# Nanobody mutations against ribosomal protein uL29

A helical glutamate, flanked by lysines and close to a leucine, stands out in this site on bacterial large ribosomal subunit protein uL29.

Target: MAFTKKVKQVYQNMTIEELKKELDKLTKEYISMNIQKSVKAPDNPMKIRNTRRLIALIKTLIREKELGIRK

Starting nanobody: QVQLVQSGGGLVQAGGSLRLSCAASVRDSSILVMGWYRQAPGKQRELVADIFMSDYTRYADSGKGRFTISRDNAKNTVYLQMNRLKPEDTAVYYCHAISIVNPDEEAWGQGTQVTVSS

A model of the two together, with the target as the first chain:
Amino acid sequence: MAFTKKVKQVYQNMTIEELKKELDKLTKEYISMNIQKSVKAPDNPMKIRNTRRLIALIKTLIREKELGIRK
Amino acid sequence: QVQLVQSGGGLVQAGGSLRLSCAASVRDSSILVMGWYRQAPGKQRELVADIFMSDYTRYADSGKGRFTISRDNAKNTVYLQMNRLKPEDTAVYYCHAISIVNPDEEAWGQGTQVTVSS
Repeated sequence: MAFTKKVKQVYQNMTIEELKKELDKLTKEYISMNIQKSVKAPDNPMKIRNTRRLIALIKTLIREKELGIRK
Repeated sequence: QVQLVQSGGGLVQAGGSLRLSCAASVRDSSILVMGWYRQAPGKQRELVADIFMSDYTRYADSGKGRFTISRDNAKNTVYLQMNRLKPEDTAVYYCHAISIVNPDEEAWGQGTQVTVSS
């Protein structure tokens, strides 16, 4: 299941450096949510899943740009 | 569900300034991107500016150098400072946000009219 076209488009237009900053922020949020989950079942499990999916998308975009496949 | 409440806008003479505000109902890190679009009569809604979780910002060419987007995370509020306004900036301005909780459904504010008279 892909994210909306809008979400993908706005991340596609970032440089590698900008994408790495977003990735770092999202990764920290993901870790924080997993720590909270060990205390109590999450209020919104879709938030955790969607965060992981967005992390994966951004990693893919970075690799594609590094390989020259994506401008 | 994310609710966006806008304030600001109005009538201003060319060369003037306005500041738009948009407050989100959700707290903190649930919002991936927040910003503004505008729509003039008979035209399609177009991006003006947005800001991401990392504070990365984007601006449409039409307002670049004149418009500044900023965020107050404590208030879940973004601001659009519009300087050196021109009659062609006349439009309804809509706040926009995408939440990681429901990224398939974009959130929109109620819209605010900005009218720039020569």

Structures and outcomes alike are computed, not measured: each verdict rests on scoring a predicted interface. Every round mutates the baseline, the best design so far. Numbering is sequential along each chain and follows no antibody scheme.

## 1. L32V

The nanobody's L32, in CDR1, rests against target L54. With L32V, the design is level with the baseline by the score. Valine keeps that contact and adds target Y11, so a smaller hydrophobe seems adequate. Leucine stays.

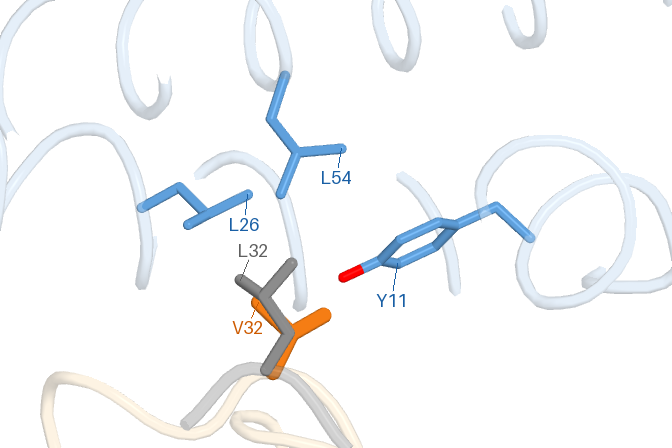
L32V near target Y11, L26 and L54, with the old side chain gray, the new one orange and target residues blue. Only one of the repeated predictions is pictured each time, with dashes for its possible hydrogen bonds; only those that persist from model to model count as bonds in the text.

## 2. Y56F/V101E

Y56, in CDR2, touches target M14 and E18. V101, in CDR3, touches target N44 and K47 and makes a backbone hydrogen bond to N50. The pair scores about the same and is dropped. Phenylalanine loses M14, while glutamate trades the N50 bond for one to N44, so gains and losses may cancel.

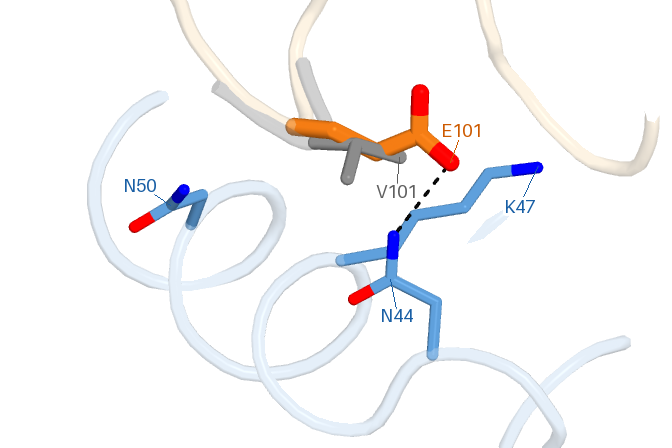
V101E with target N44, K47 and N50.

## 3. M53N/R58L/V101Y

In CDR2, M53 lies against target K25 and L26, and R58 grazes target V10. V101 sits by target N44, K47 and N50. This variant is inferior by the score and is discarded. Asparagine gains a backbone hydrogen bond to K25 but loses L26, leucine makes no lasting contact, and tyrosine loses the N50 bond. Any of these losses could be responsible.

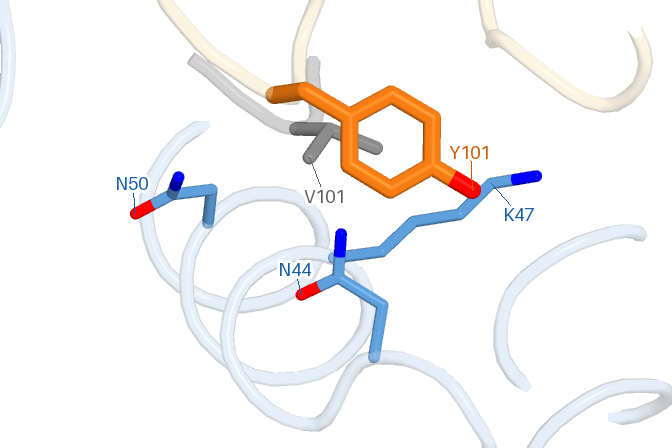
V101Y with target N44, K47 and N50.

## 4. I100L

I100, in CDR3, contacts target K47, N50, T51 and L54, with a backbone hydrogen bond to N50. I100L ties with the baseline and is not kept. Leucine retains only the hydrogen bond, while the nanobody's P103 picks up target A2. The original packing appears dispensable.

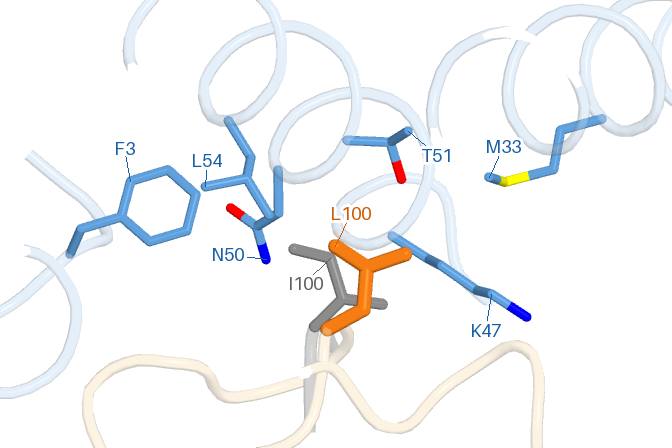
I100L among target F3, M33, K47, N50, T51 and L54.

## 5. L32A/S54N/Y56F

The nanobody's L32 touches target L54, and its Y56 touches M14 and E18. Its S54, in CDR2, meets target K21 and E22, bonding to E22 through both backbone and side chain. By the score, the variant is far inferior and is rejected. No reliable pose emerges, so contacts cannot explain the drop. Y56F was tolerated in round 2, which casts suspicion on the other mutations without separating them.

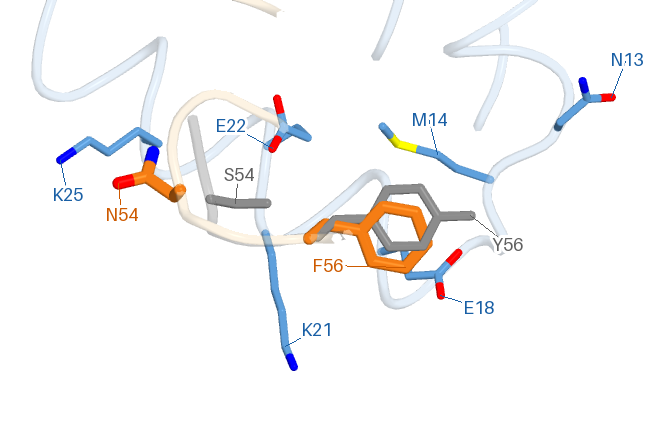
S54N and Y56F, laid onto the earlier design's pose, near target N13, M14, E18, K21, E22 and K25.

## 6. L32I/D104L

L32 contacts target L54, and D104, in CDR3, contacts target T4. The score is essentially unchanged, and the baseline stands. Isoleucine reaches target Y11 as well as L54, and the new leucine meets F3. These hydrophobic gains may be offset by CDR3, where I100 loses packing and V101 loses its bond to N50.

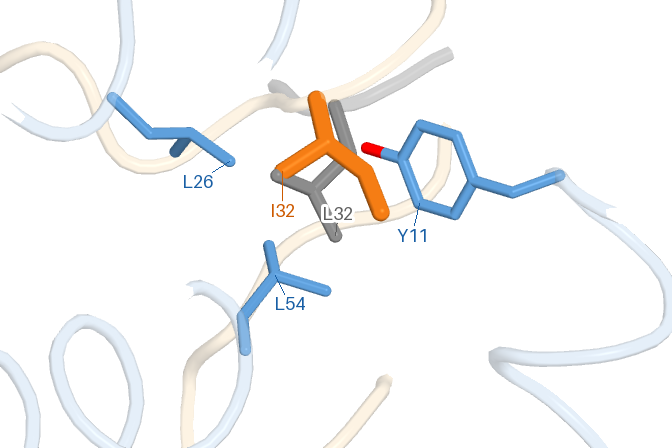
L32I with target Y11, L26 and L54.

## 7. P103H

P103, in CDR3, nestles against target F3 and N50. P103H is inferior by the score, so proline remains. Histidine finds no stable partner. Although D104 gains a hydrogen bond to the backbone of target T4, I100 loses K47 and its bond to N50, and M53 loses K25. Proline's rigid ring probably both packs and holds the loop in shape.

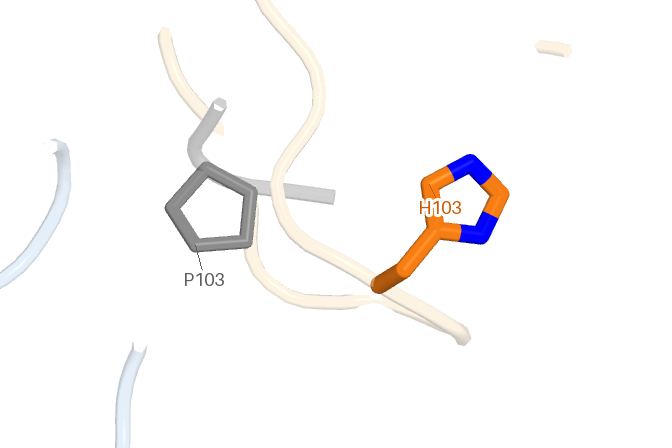
P103H, with the old binder laid onto the new pose and no target residue close enough to draw.

## 8. S30E/M53V/S54Y

S30, in CDR1, hydrogen-bonds to target K47. M53 covers target K25 and L26, and S54 bonds to E22. The combination is inferior by the score and is set aside. Glutamate touches K47 without forming a salt bridge, and valine only brushes E22. Tyrosine takes over K25 and L26, with a backbone bond to K25, but loses the E22 bonds. Its bulk may displace CDR2, though no mutation is isolated.

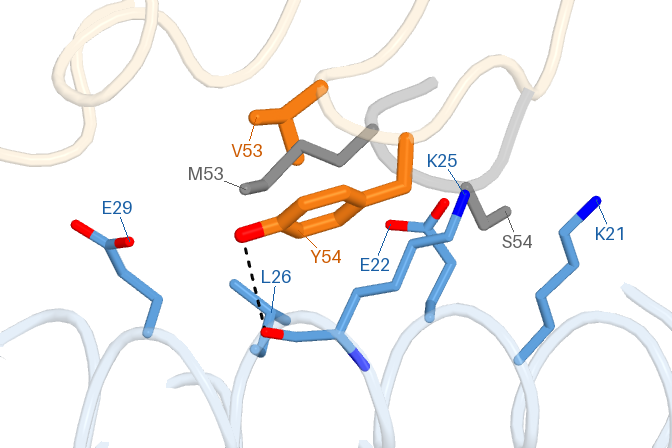
S54Y and M53V with target K21, E22, K25, L26 and E29.

## 9. S30D/M53I/I100L

S30 bonds to target K47, M53 lies on K25 and L26, and I100 spans K47, N50, T51 and L54. This design is superior by the score and becomes the baseline. Aspartate forms a salt bridge with K47, and isoleucine preserves methionine's contacts. Leucine keeps K47 and the N50 bond and reaches L26. The charge pair is a plausible cause, but the credit belongs to the set.

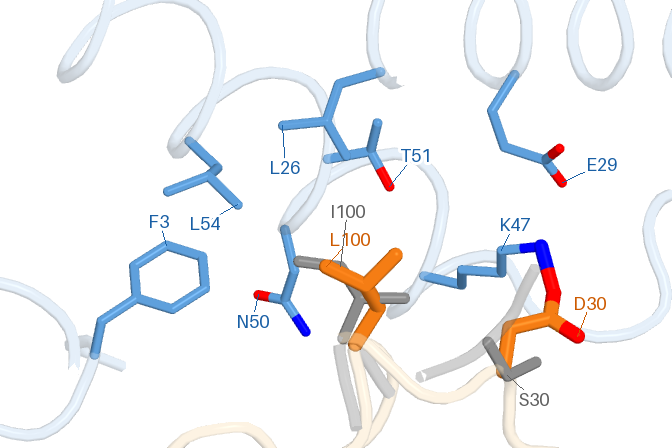
I100L and S30D with target F3, L26, E29, K47, N50, T51 and L54.

## 10. S54T

The nanobody's S54 now touches target E22 and K25, still bonding to E22. S54T makes no real difference to the score and is not adopted. Threonine keeps the side-chain bond, shifts its backbone bond to K25 and adds L26. Packing elsewhere is reshuffled, apparently an even trade.

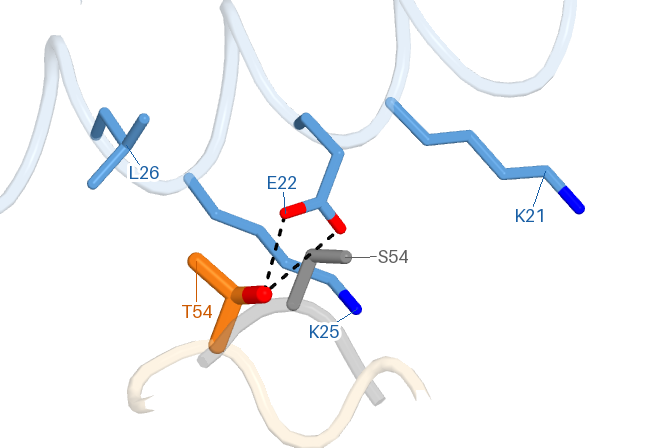
S54T with target K21, E22, K25 and L26.

## 11. L32N

The nanobody's L32 still leans on target L54. L32N is far inferior by the score, and leucine is retained. Asparagine hydrogen-bonds to target Y11 but leaves L54. The nanobody also loses the backbone bond from S54 to E22 and a salt bridge from E106 to target K6. Since valine and isoleucine were tolerated, polarity is the likely problem.

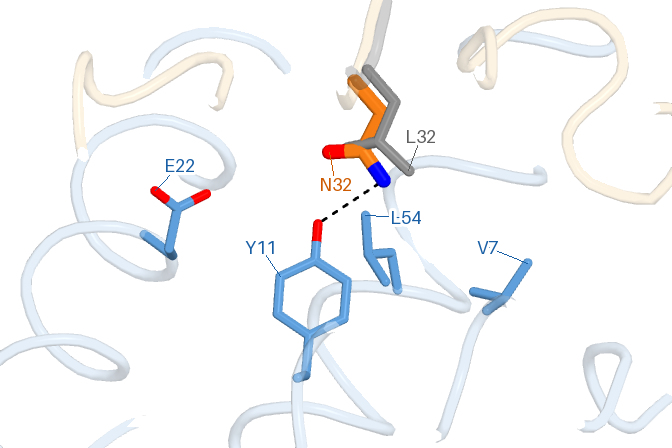
L32N with target V7, Y11, E22 and L54.

## 12. I53V/S54T/R58K

I53 contacts target K25 and L26, S54 bonds to E22, and R58 rests on V10. The variant scores on a par with the baseline, which stays. Valine scarcely reaches L26, threonine covers K25 and L26, and lysine only skims target N13. A new salt bridge from the nanobody's R27 to target D43 may compensate for losing the one between E106 and K6.

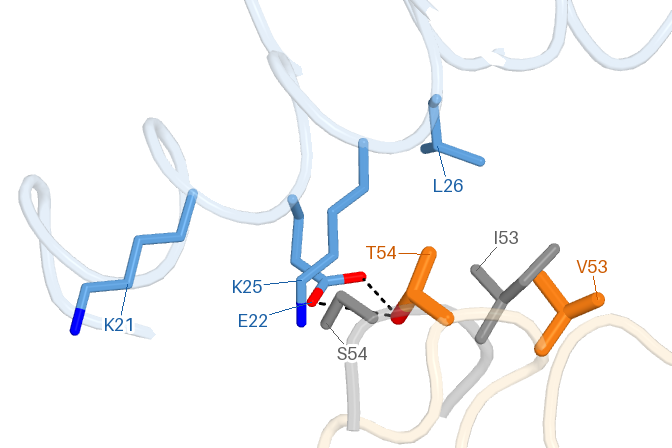
S54T and I53V with target K21, E22, K25 and L26.

## 13. V101S

V101 touches target N44 and makes its backbone bond to N50. By the score, V101S is superior, and it is carried forward. Serine keeps that bond and adds one to N44. A small polar group seems to suit this spot: glutamate also bonded to N44, but it and tyrosine both lost N50 in their combinations.

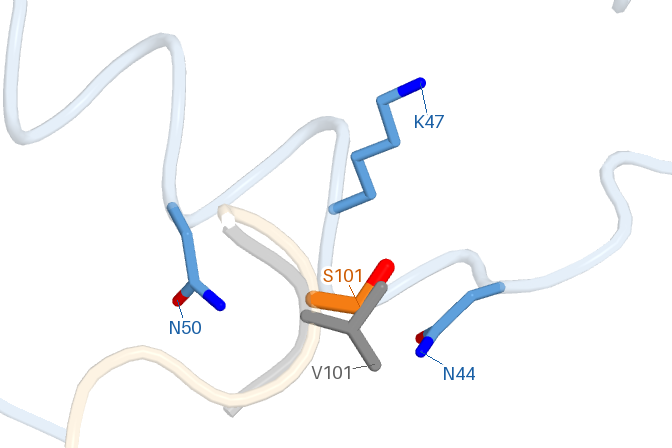
V101S with target N44, K47 and N50.

## 14. F52W

F52, in CDR2, sits against target V10, Y11 and E22. F52W is superior by the score and joins the baseline. Tryptophan keeps V10 and Y11 and exchanges E22 for V7, while L32 also gains V7. The larger ring probably covers this hydrophobic helix face more fully.

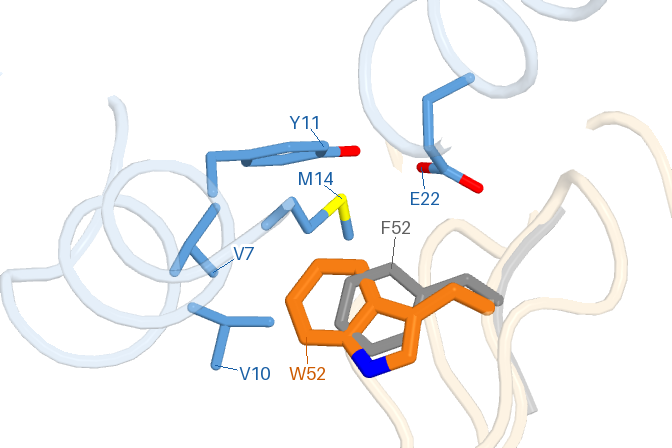
F52W with target V7, V10, Y11, M14 and E22.

## 15. Y56W/L100R

Y56 contacts target M14 and E18, while L100 contacts L26 and K47 and bonds to N50. The pair is inferior by the score and is dropped. Tryptophan adds V10 and a hydrogen bond to E18. Arginine adds a salt bridge to target E29 and a bond to T51, but puts positive charge beside K47, and S101 loses its N50 bond. Repulsion may outweigh the gains, though neither mutation is tested alone.

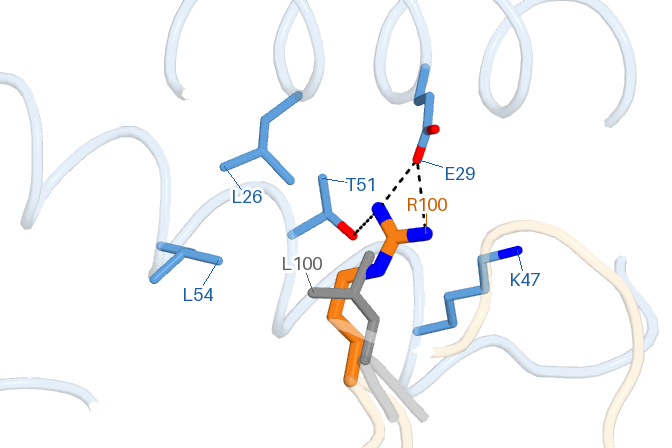
L100R with target L26, E29, K47, T51 and L54.

## 16. S54G/D104E

S54 touches target K21 and bonds to E22, while D104 only grazes target A2 and T4. The result is superior by the score, and both mutations are kept. Glycine retains just the backbone bond to E22, and the neighboring D55 adds another. Glutamate settles against A2. Glycine may let the CDR2 backbone fit around E22, but its contribution cannot be separated from that of D104E.

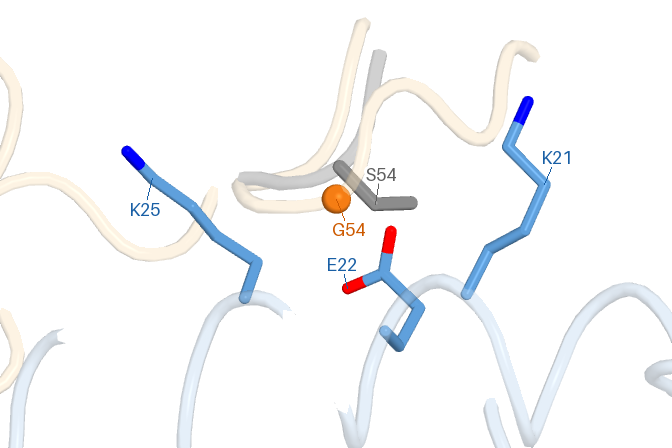
S54G with target K21, E22 and K25.

## The resulting design

Round 16 gives the best design, S30D/F52W/M53I/S54G/I100L/V101S/D104E. It is far superior to the start by the score, and its predicted interface is confident.

Final nanobody: QVQLVQSGGGLVQAGGSLRLSCAASVRDSDILVMGWYRQAPGKQRELVADIWIGDYTRYADSGKGRFTISRDNAKNTVYLQMNRLKPEDTAVYYCHAISLSNPEEEAWGQGTQVTVSS

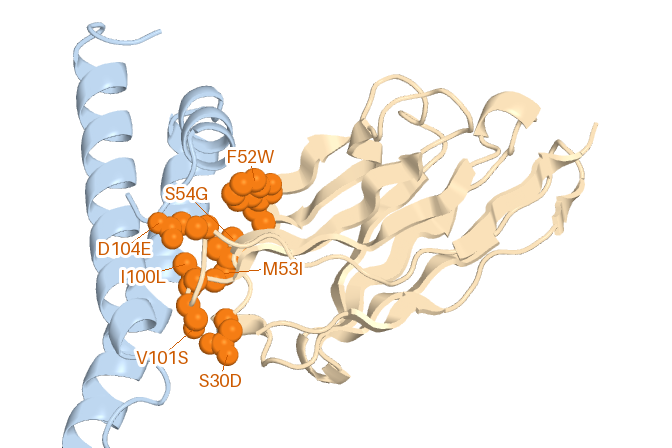
The final complex, with the target pale blue, the binder pale orange and side chains that differ from the start as orange spheres.

## What the target wants

The predictions favor hydrophobic cover from the nanobody: tryptophan at 52 over target V7, V10 and Y11, an aliphatic residue at 32 against Y11 and L54, and isoleucine at 53 and leucine at 100 around L26. P103 fits against target F3 and N50, and Y56 spans V10, M14 and E18.

Polar anchors surround this core. The nanobody's D30 and E106 pair with target K47 and K6. Its backbone bonds to target E22 from positions 54 to 56, and to N50 from position 100. Small residues are favored at 54 and 101, although S101's contacts do not persist in the final model.

The clearest things to avoid are asparagine at 32 and histidine in place of P103. Tyrosine at 54 or 101, and positive charge at 100 beside target K47, are also suspect, though they were tested only in combination.